The target was an AraC-type arabinose-binding/dimerisation domain-containing protein from Corynebacterium.

Target sequence: MSSLDEGIFTLETGLPLSTGVGDLEKNNPAPAGGYSPKRIYDSDKLGVTHVAFDAGIELPEHSAPVPIVVQIAQGAVEFHAGGVVHRLSSGSVLHLGAGVPHSVHSVEPSHVIVTFLK

Starting minibinder, 66 residues: PKLKKEKYTNKELFEFFMKNKDKLTKKDIKEIYRELKKRDPESARKFSDLVYFIYGTYSKYLEEEQ

Computed backbone of the complex, before any changes:
């Protein structure tokens, strides 16, 4: 599984964008006192960004021009949208429509995957 | 609307972008990127990914600027 033969990983055979939380942390560690977005995939049809959070960090309110799917790979966040607070943790999946304002508040160090549906 | 970018930390520049994203031009965003790239390439990469996260498109032209 940790094979160095990444040459067989294609869109036709399956392209891992992450092999697990360890991979996410290694490539984009949660910064002390902040958050860090990192693109891990981009195409005509979708984008995938990993956002790493330290504990107690706010990603201020913003909106995406396309629908998104938010998945918590590790940790816990409060996701605020439409006057609702969603408590999300490992395994949670949330879908949000295009243009809907939202913010994220990490409860603990967290790794969040955001998929943009273009 | 000139920002004295050299007077701000990386964190402050990121916060400035988030506070002002609806008012900033492509030129303004490029100027922030260039300042960060002078400091270190990883800071510039992080900013490019934040711009991409917010706008979906700006990051490509930033990366092309080298």
């Amino acid at each position: 599984m940790s094979s160095l033969d990444e040459g067989i990983f294609t869109l036709e055979t399956g392209l891992p964008l992450s092999t697990g939380v360890g991979d996410l942390e290694k490539n984009n560690p949660a910064p002390a006192g902040g958050y860090s977005p990192k693109r891990i995939y981009d195409s005509d049809k979708l984008g995938v960004t990993h956002v790493a959070f330290d504990a107690g960090i706010e990603l201020p309110e913003h909106s995406a021009p396309v629908p998104i799917v938010v998945q918590i790979a590790q940790g816990a966040v409060e996701f605020h949208a439409g006057g609702v607070v969603h408590r999300l943790s490992s395994g949670s999946v949330l879908h949000l429509g295009a243009g809907v304002p939202h913010s994220v508040h990490s409860v603990e160090p967290s790794h969040v995957i955001v998929t943009f549906l273009k | 609307p000139k920002l004295k970018k050299e007077k701000y930390t990386n964190k402050e520049l990121f916060e400035f972008f988030m506070k002002n994203k609806d008012k900033l031009t492509k030129k303004d965003i490029k100027e922030i990127y260039r300042e960060l790239k002078k400091r270190d390439p990883e800071s510039a990469r992080k900013f490019s990914d934040l711009v991409y996260f917010i706008y979906g498109t700006y990051s490509k032209y930033l990366e092309e600027e080298q």

All structures here were computed, so every effect on binding is a prediction rather than a measurement.

Asp49Gln rendered the binder less potent in predicted binding than the starting design, which remained the current lead. Asp49, on binder helix 3, had rested against target Lys38 and Arg39, forming a salt bridge with Arg39 and a hydrogen bond to its backbone. With glutamine, the binder could not be placed reliably on the target. Glutamine is longer and uncharged, so losing the salt bridge was a plausible cause.

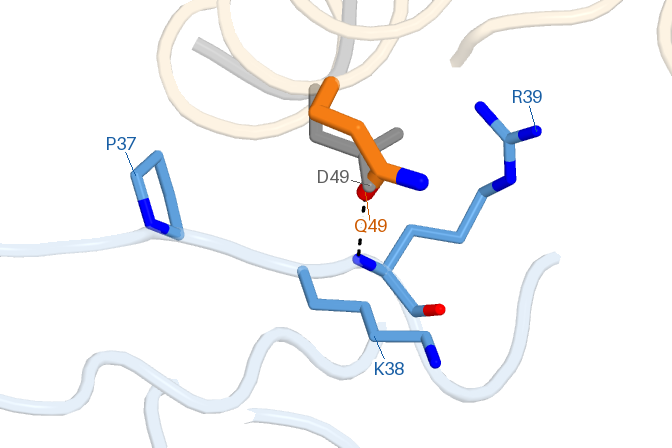
Asp49Gln is shown near target Pro37, Lys38 and Arg39, with the old side chain gray, the new one orange and the target's residues blue. These views use one predicted model apiece and draw its polar contacts as dashes; the text goes by what most predictions agree on, which may be fewer bonds.

With Glu15Asp, the binder was expected to bind much more tightly, and this variant became the current lead. Glu15, on helix 1, had made no lasting contact, whereas aspartate hydrogen-bonded to target Tyr35 and lay against Pro60. Along the same helix, binder Lys11, Phe14 and Met18 gained contacts with target Ile57, Tyr35 and Leu59, respectively. The charge was unchanged, which suggested that the shorter side chain placed its carboxylate better and helped the helix settle.

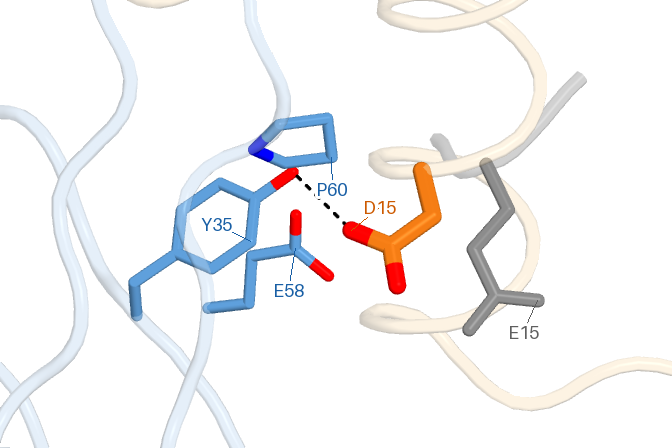
Glu15Asp is shown with target Tyr35, Glu58 and Pro60.

Against the current lead, the Lys46Arg variant won on predicted affinity and was carried forward. Lysine at this helix 3 position had only leaned on target Ser36. Arginine kept that contact, hydrogen-bonded to Ser36 and the backbone of target Pro29, and reached target Pro31. Binder Arg45 also gained a hydrogen bond to target Asn28. The broad guanidinium group, which donates hydrogen bonds in several directions, probably spanned the target's loop and strand better than a lysine amine could.

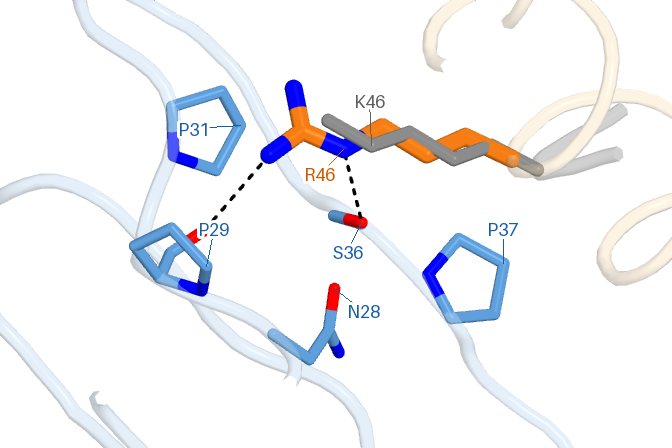
Lys46Arg is shown with target Asn28, Pro29, Pro31, Ser36 and Pro37.

The modelled interaction of the Asp15Glu variant lost strength against the current lead, so Asp15 stayed. The reversion gave up this position's hydrogen bond to target Tyr35 and its contact with Pro60. Binder Lys11 came away from target Tyr35 and Ile57, and binder Met18 from target Leu59. A new hydrogen bond from binder Arg45 to target Ser36 did not compensate. Side-chain length at position 15 evidently still mattered with Arg46 in place.

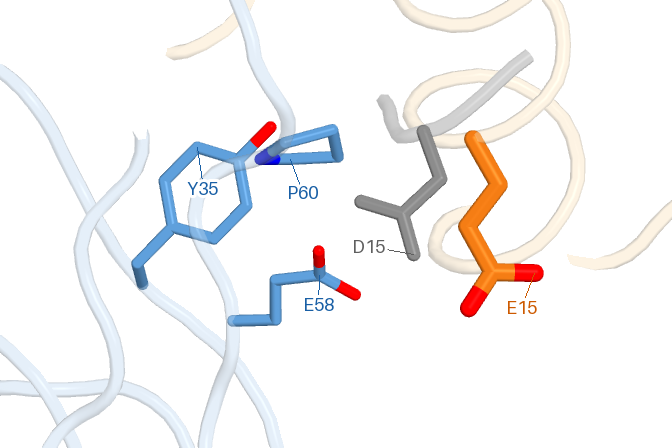
Asp15Glu is shown with target Tyr35, Glu58 and Pro60.

For Asp49Arg, the predicted verdict was a loss, and the edit was dropped. Arginine found hydrogen bonds to target Asn28, Ser36 and the backbone of Pro37, but forfeited the salt bridge and backbone hydrogen bond with target Arg39. Binder Arg45 meanwhile lost its own contacts with target Asn28, Pro37 and Lys38. The new side chain appeared to take over its neighbour's partners while bringing positive charge to an already basic stretch of the target.

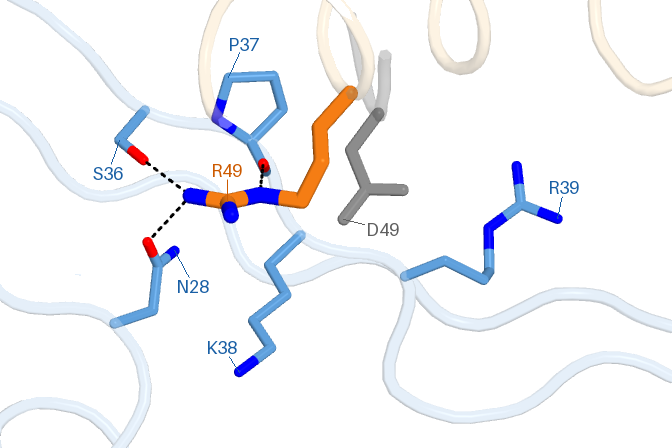
Asp49Arg is shown with target Asn28, Ser36, Pro37, Lys38 and Arg39.

Together, Arg45Pro and Phe53Trp rendered the binder far less potent in the prediction, and neither was kept. Proline retained none of the arginine's contacts with target Asn28, Pro37 and Lys38. Phe53 had nestled among target Thr49, Val51, Leu59, His62, Val114 and Phe116; tryptophan lost Leu59 and Val114 and picked up Pro37. Binder Arg46 and Asp49 also lost some packing. Proline may have distorted helix 3, and the larger ring may have fitted the mostly hydrophobic pocket poorly, but the two effects could not be separated.

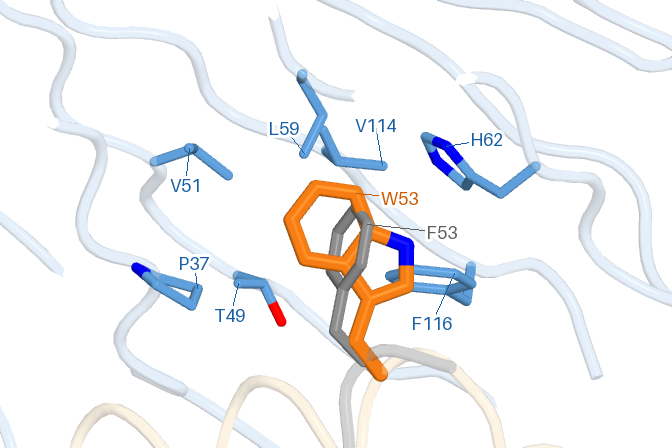
Phe53Trp is shown with target Pro37, Thr49, Val51, Leu59, His62, Val114 and Phe116.

With Asp15Asn, the binder was expected to bind less tightly, and the current lead stood. Although close to aspartate in size, asparagine held neither target Tyr35 nor Pro60, and binder Lys11 again lost target Tyr35 and Ile57. Binder Tyr52 gained a hydrogen bond to target Lys118, to no net benefit. Taken with the glutamate results, this suggested that position 15 needed both a short reach and a charged hydrogen-bond acceptor.

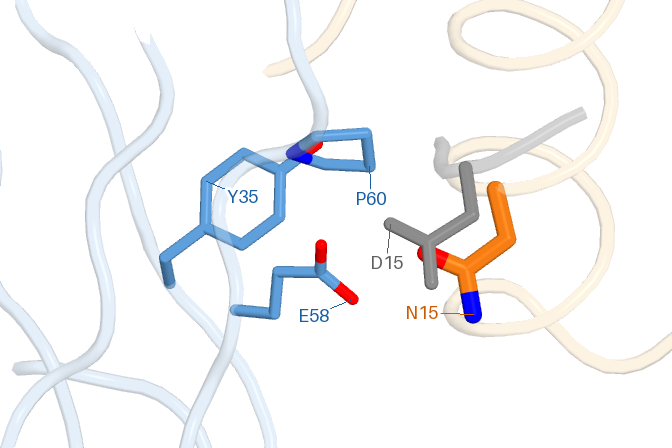
Asp15Asn is shown with target Tyr35, Glu58 and Pro60.

Against the current lead, the variant combining Phe14Leu and Asp49Trp lost heavily on predicted affinity and was discarded. Binder Phe14 had lain against target Tyr35, and binder Asp49 had paired with target Arg39. No dependable bound arrangement emerged, so there were no new contacts to compare. Replacing the carboxylate with a bulky ring fitted the earlier losses at position 49, though the leucine could also have contributed.

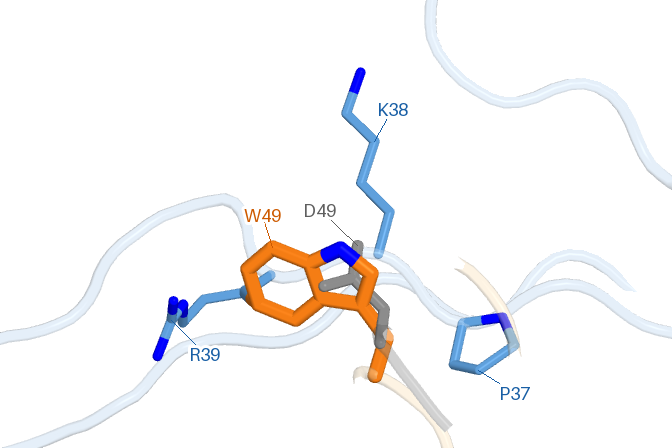
Asp49Trp is shown with target Pro37, Lys38 and Arg39.

The computed interaction of the Phe14Ile variant was weaker than that of the current lead, and the edit was set aside. Isoleucine only grazed target Tyr35, where phenylalanine had packed against it. Binder Asp15 lost its hydrogen bond to that tyrosine, and binder Lys11 lost target Tyr35 and Ile57. New hydrogen bonds from binder Arg45 and Tyr52 did not offset this. A shorter, beta-branched side chain may have supported the tyrosine poorly, loosening the surrounding contacts.

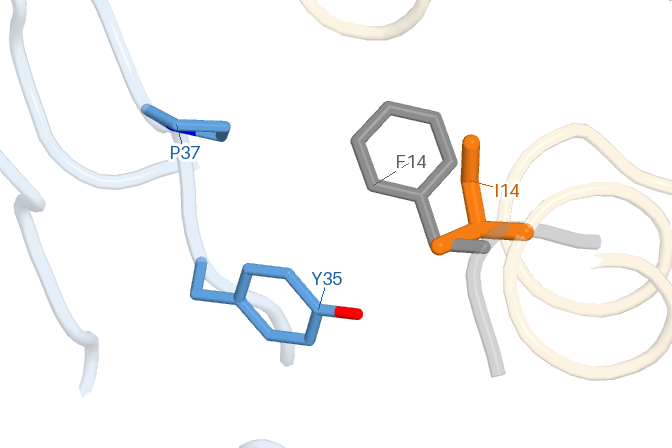
Phe14Ile is shown with target Tyr35 and Pro37.

For Leu50Tyr with Phe53Arg, the predicted verdict was a large loss, and both edits were dropped. Leu50, on helix 3, had covered target Tyr35 and Pro37, while Phe53 had filled the pocket that included target Val51, Val114 and Phe116. The variant's position on the target was too uncertain to yield contacts. Burying a charge among those side chains was probably costly, and tyrosine may have crowded position 50, but neither edit was tested alone.

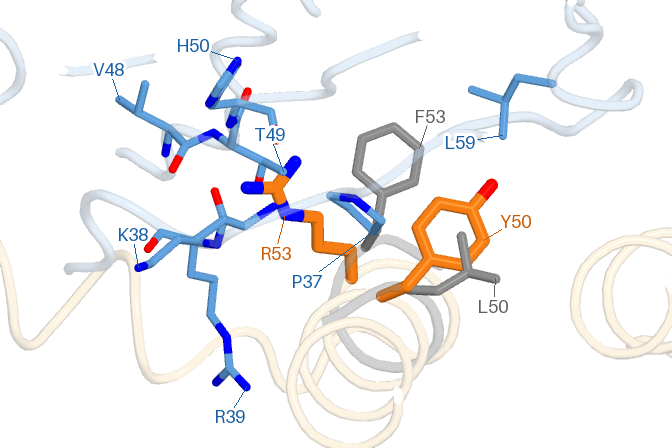
Phe53Arg and Leu50Tyr are shown with the variant overlaid on the earlier design's pose, near target Pro37, Lys38, Arg39, Val48, Thr49, His50 and Leu59.

Asp15Asn plus Asp49Lys rendered the binder much less potent in modelled binding, leaving the current lead unchanged. The pair removed the carboxylates that had engaged target Tyr35 and Arg39, and no trustworthy complex resulted. Asp15Asn had already been unfavourable alone. Lysine likely deepened the loss by putting a positive charge beside target Lys38 and Arg39.

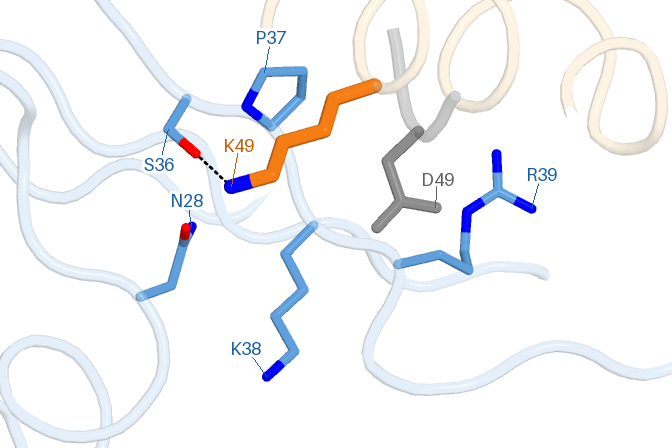
Asp49Lys is shown with target Asn28, Ser36, Pro37, Lys38 and Arg39.

With Arg46Ile, the binder was expected to bind far less tightly, so Arg46 stayed. Isoleucine still touched target Ser36, but it lost the hydrogen bonds to Ser36 and the Pro29 backbone, along with the Pro31 contact. The disturbance reached helix 1, where binder Asp15 lost target Tyr35 and Pro60 and binder Lys11 lost target Ile57. A branched, nonpolar residue at this polar site may have altered how the whole binder sat.

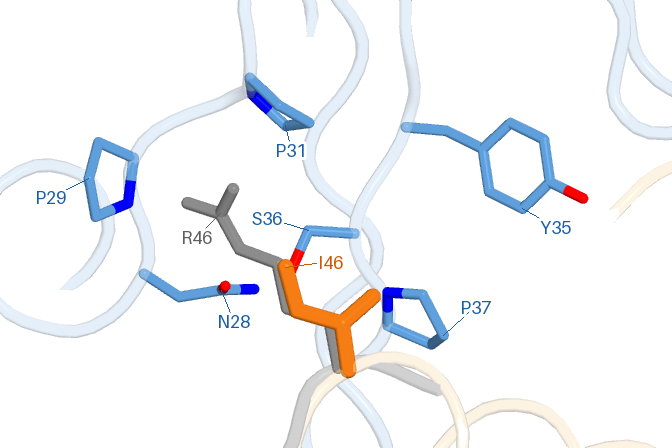
Arg46Ile is shown with target Asn28, Pro29, Pro31, Tyr35, Ser36 and Pro37.

Against the current lead, the variant with Asp15Glu and Arg46Ala lost on predicted affinity and was not kept. Glutamate again failed to hold target Tyr35 and Pro60, and alanine merely brushed target Ser36 and Pro37, without the arginine's hydrogen bonds. Binder Lys11 and Met18 also shed contacts. Because Asp15Glu was a loss by itself, the alanine's share was unclear. The decline was milder than with Arg46Ile, hinting that isoleucine had cost more than the simple absence of arginine.

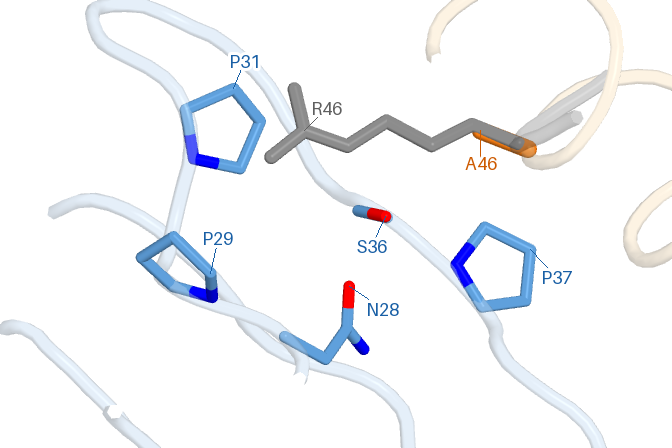
Arg46Ala is shown with target Asn28, Pro29, Pro31, Ser36 and Pro37.

The modelled interaction of the Arg45Gln variant kept roughly the strength of the current lead, which was retained. Glutamine made no persistent contact where arginine had hydrogen-bonded to target Asn28 and the Pro37 backbone and rested on Lys38. Binder Arg46 left target Pro31 and Ser36 and took up the Pro37 backbone, close to the like charge of Lys38. Binder Asp15 gained a backbone hydrogen bond with target Tyr35. These shifts may have compensated, although the contacts alone did not explain the tie.

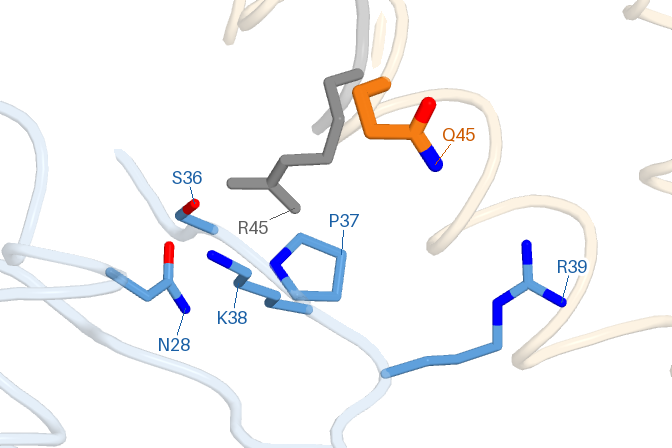
Arg45Gln is shown with target Asn28, Ser36, Pro37, Lys38 and Arg39.

For Met18Asn, the predicted verdict was a large loss, and methionine stayed. From helix 1, Met18 had stretched across target Leu59, Pro60 and His62. Asparagine kept only Pro60 and formed a hydrogen bond to target Tyr35, while binder Asp15 lost its own bond to that residue and binder Lys11 lost target Tyr35 and Ile57. The short amide seemed to sacrifice nonpolar packing for a hydrogen bond that merely replaced an existing one.

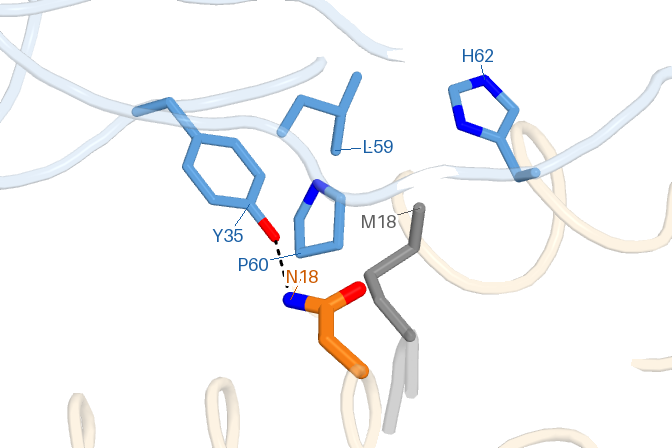
Met18Asn is shown with target Tyr35, Leu59, Pro60 and His62.

Phe14Gln with Tyr58Ile rendered the binder more potent in predicted binding, and both edits entered the current lead. Gln14 preserved the phenylalanine's packing against target Tyr35 and added a hydrogen bond to its backbone. On helix 3, Tyr58 had made no stable contact, whereas Ile58 met target Pro65, as did binder Thr57. Binder Arg45 also gained a hydrogen bond to target Ser36. The polar contact at position 14, the nonpolar contact at position 58 or both could have produced the gain, since neither edit was isolated.

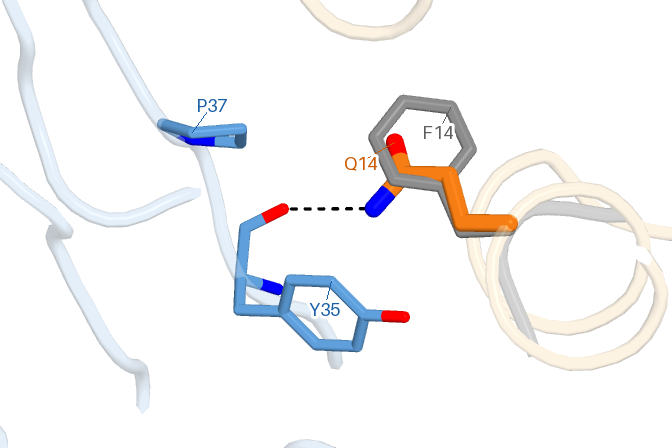
Phe14Gln is shown with target Tyr35 and Pro37.

That variant was the best design overall, carrying Phe14Gln, Glu15Asp, Lys46Arg and Tyr58Ile. It was predicted to bind far better than the starting design, and its interface was modelled with confidence.

Final sequence: PKLKKEKYTNKELQDFFMKNKDKLTKKDIKEIYRELKKRDPESARRFSDLVYFIYGTISKYLEEEQ

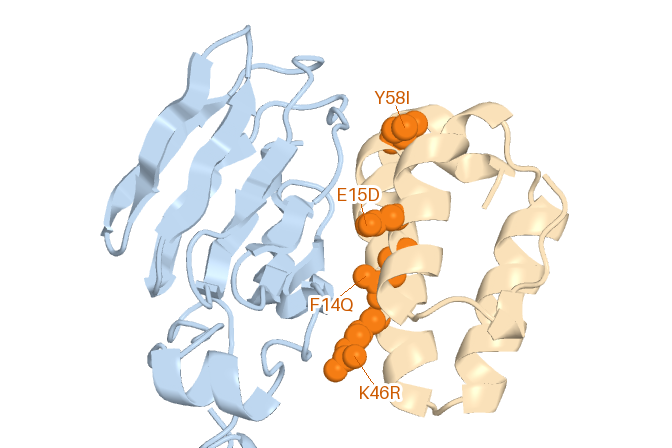
The whole final complex is shown with the target pale blue, the binder pale orange and the side chains that differ from the start as orange spheres.

The predictions favoured a binder that engaged this target through helices 1 and 3. On helix 1, they called for a short acid at position 15 to bond with target Tyr35, and a long nonpolar side chain such as Met18 across target Leu59, Pro60 and His62. Position 14 did best with enough reach to lie against target Tyr35, as phenylalanine and glutamine did. Binder Lys11 tended to lose its hold on target Tyr35 and Ile57 when these neighbours fitted poorly.

On helix 3, the predictions favoured arginine at position 46 beside target Pro31 and Ser36, and aspartate at position 49 against target Arg39. The best design also kept Leu50 on target Tyr35 and Pro37 and Phe53 in the hydrophobic pocket, and added Ile58 at target Pro65, though those positions were edited only in pairs. Binder Tyr52, bonded to target Asp42, went untested, and binder Arg45 tolerated glutamine despite its contacts. The changes to avoid, on these predictions, were lengthening or neutralising Asp15, removing or reversing the charge of Asp49, isoleucine at position 14 or 46, and a short polar residue at position 18. Less certainly, they also disfavoured proline within helix 3 and a larger or charged residue at position 53.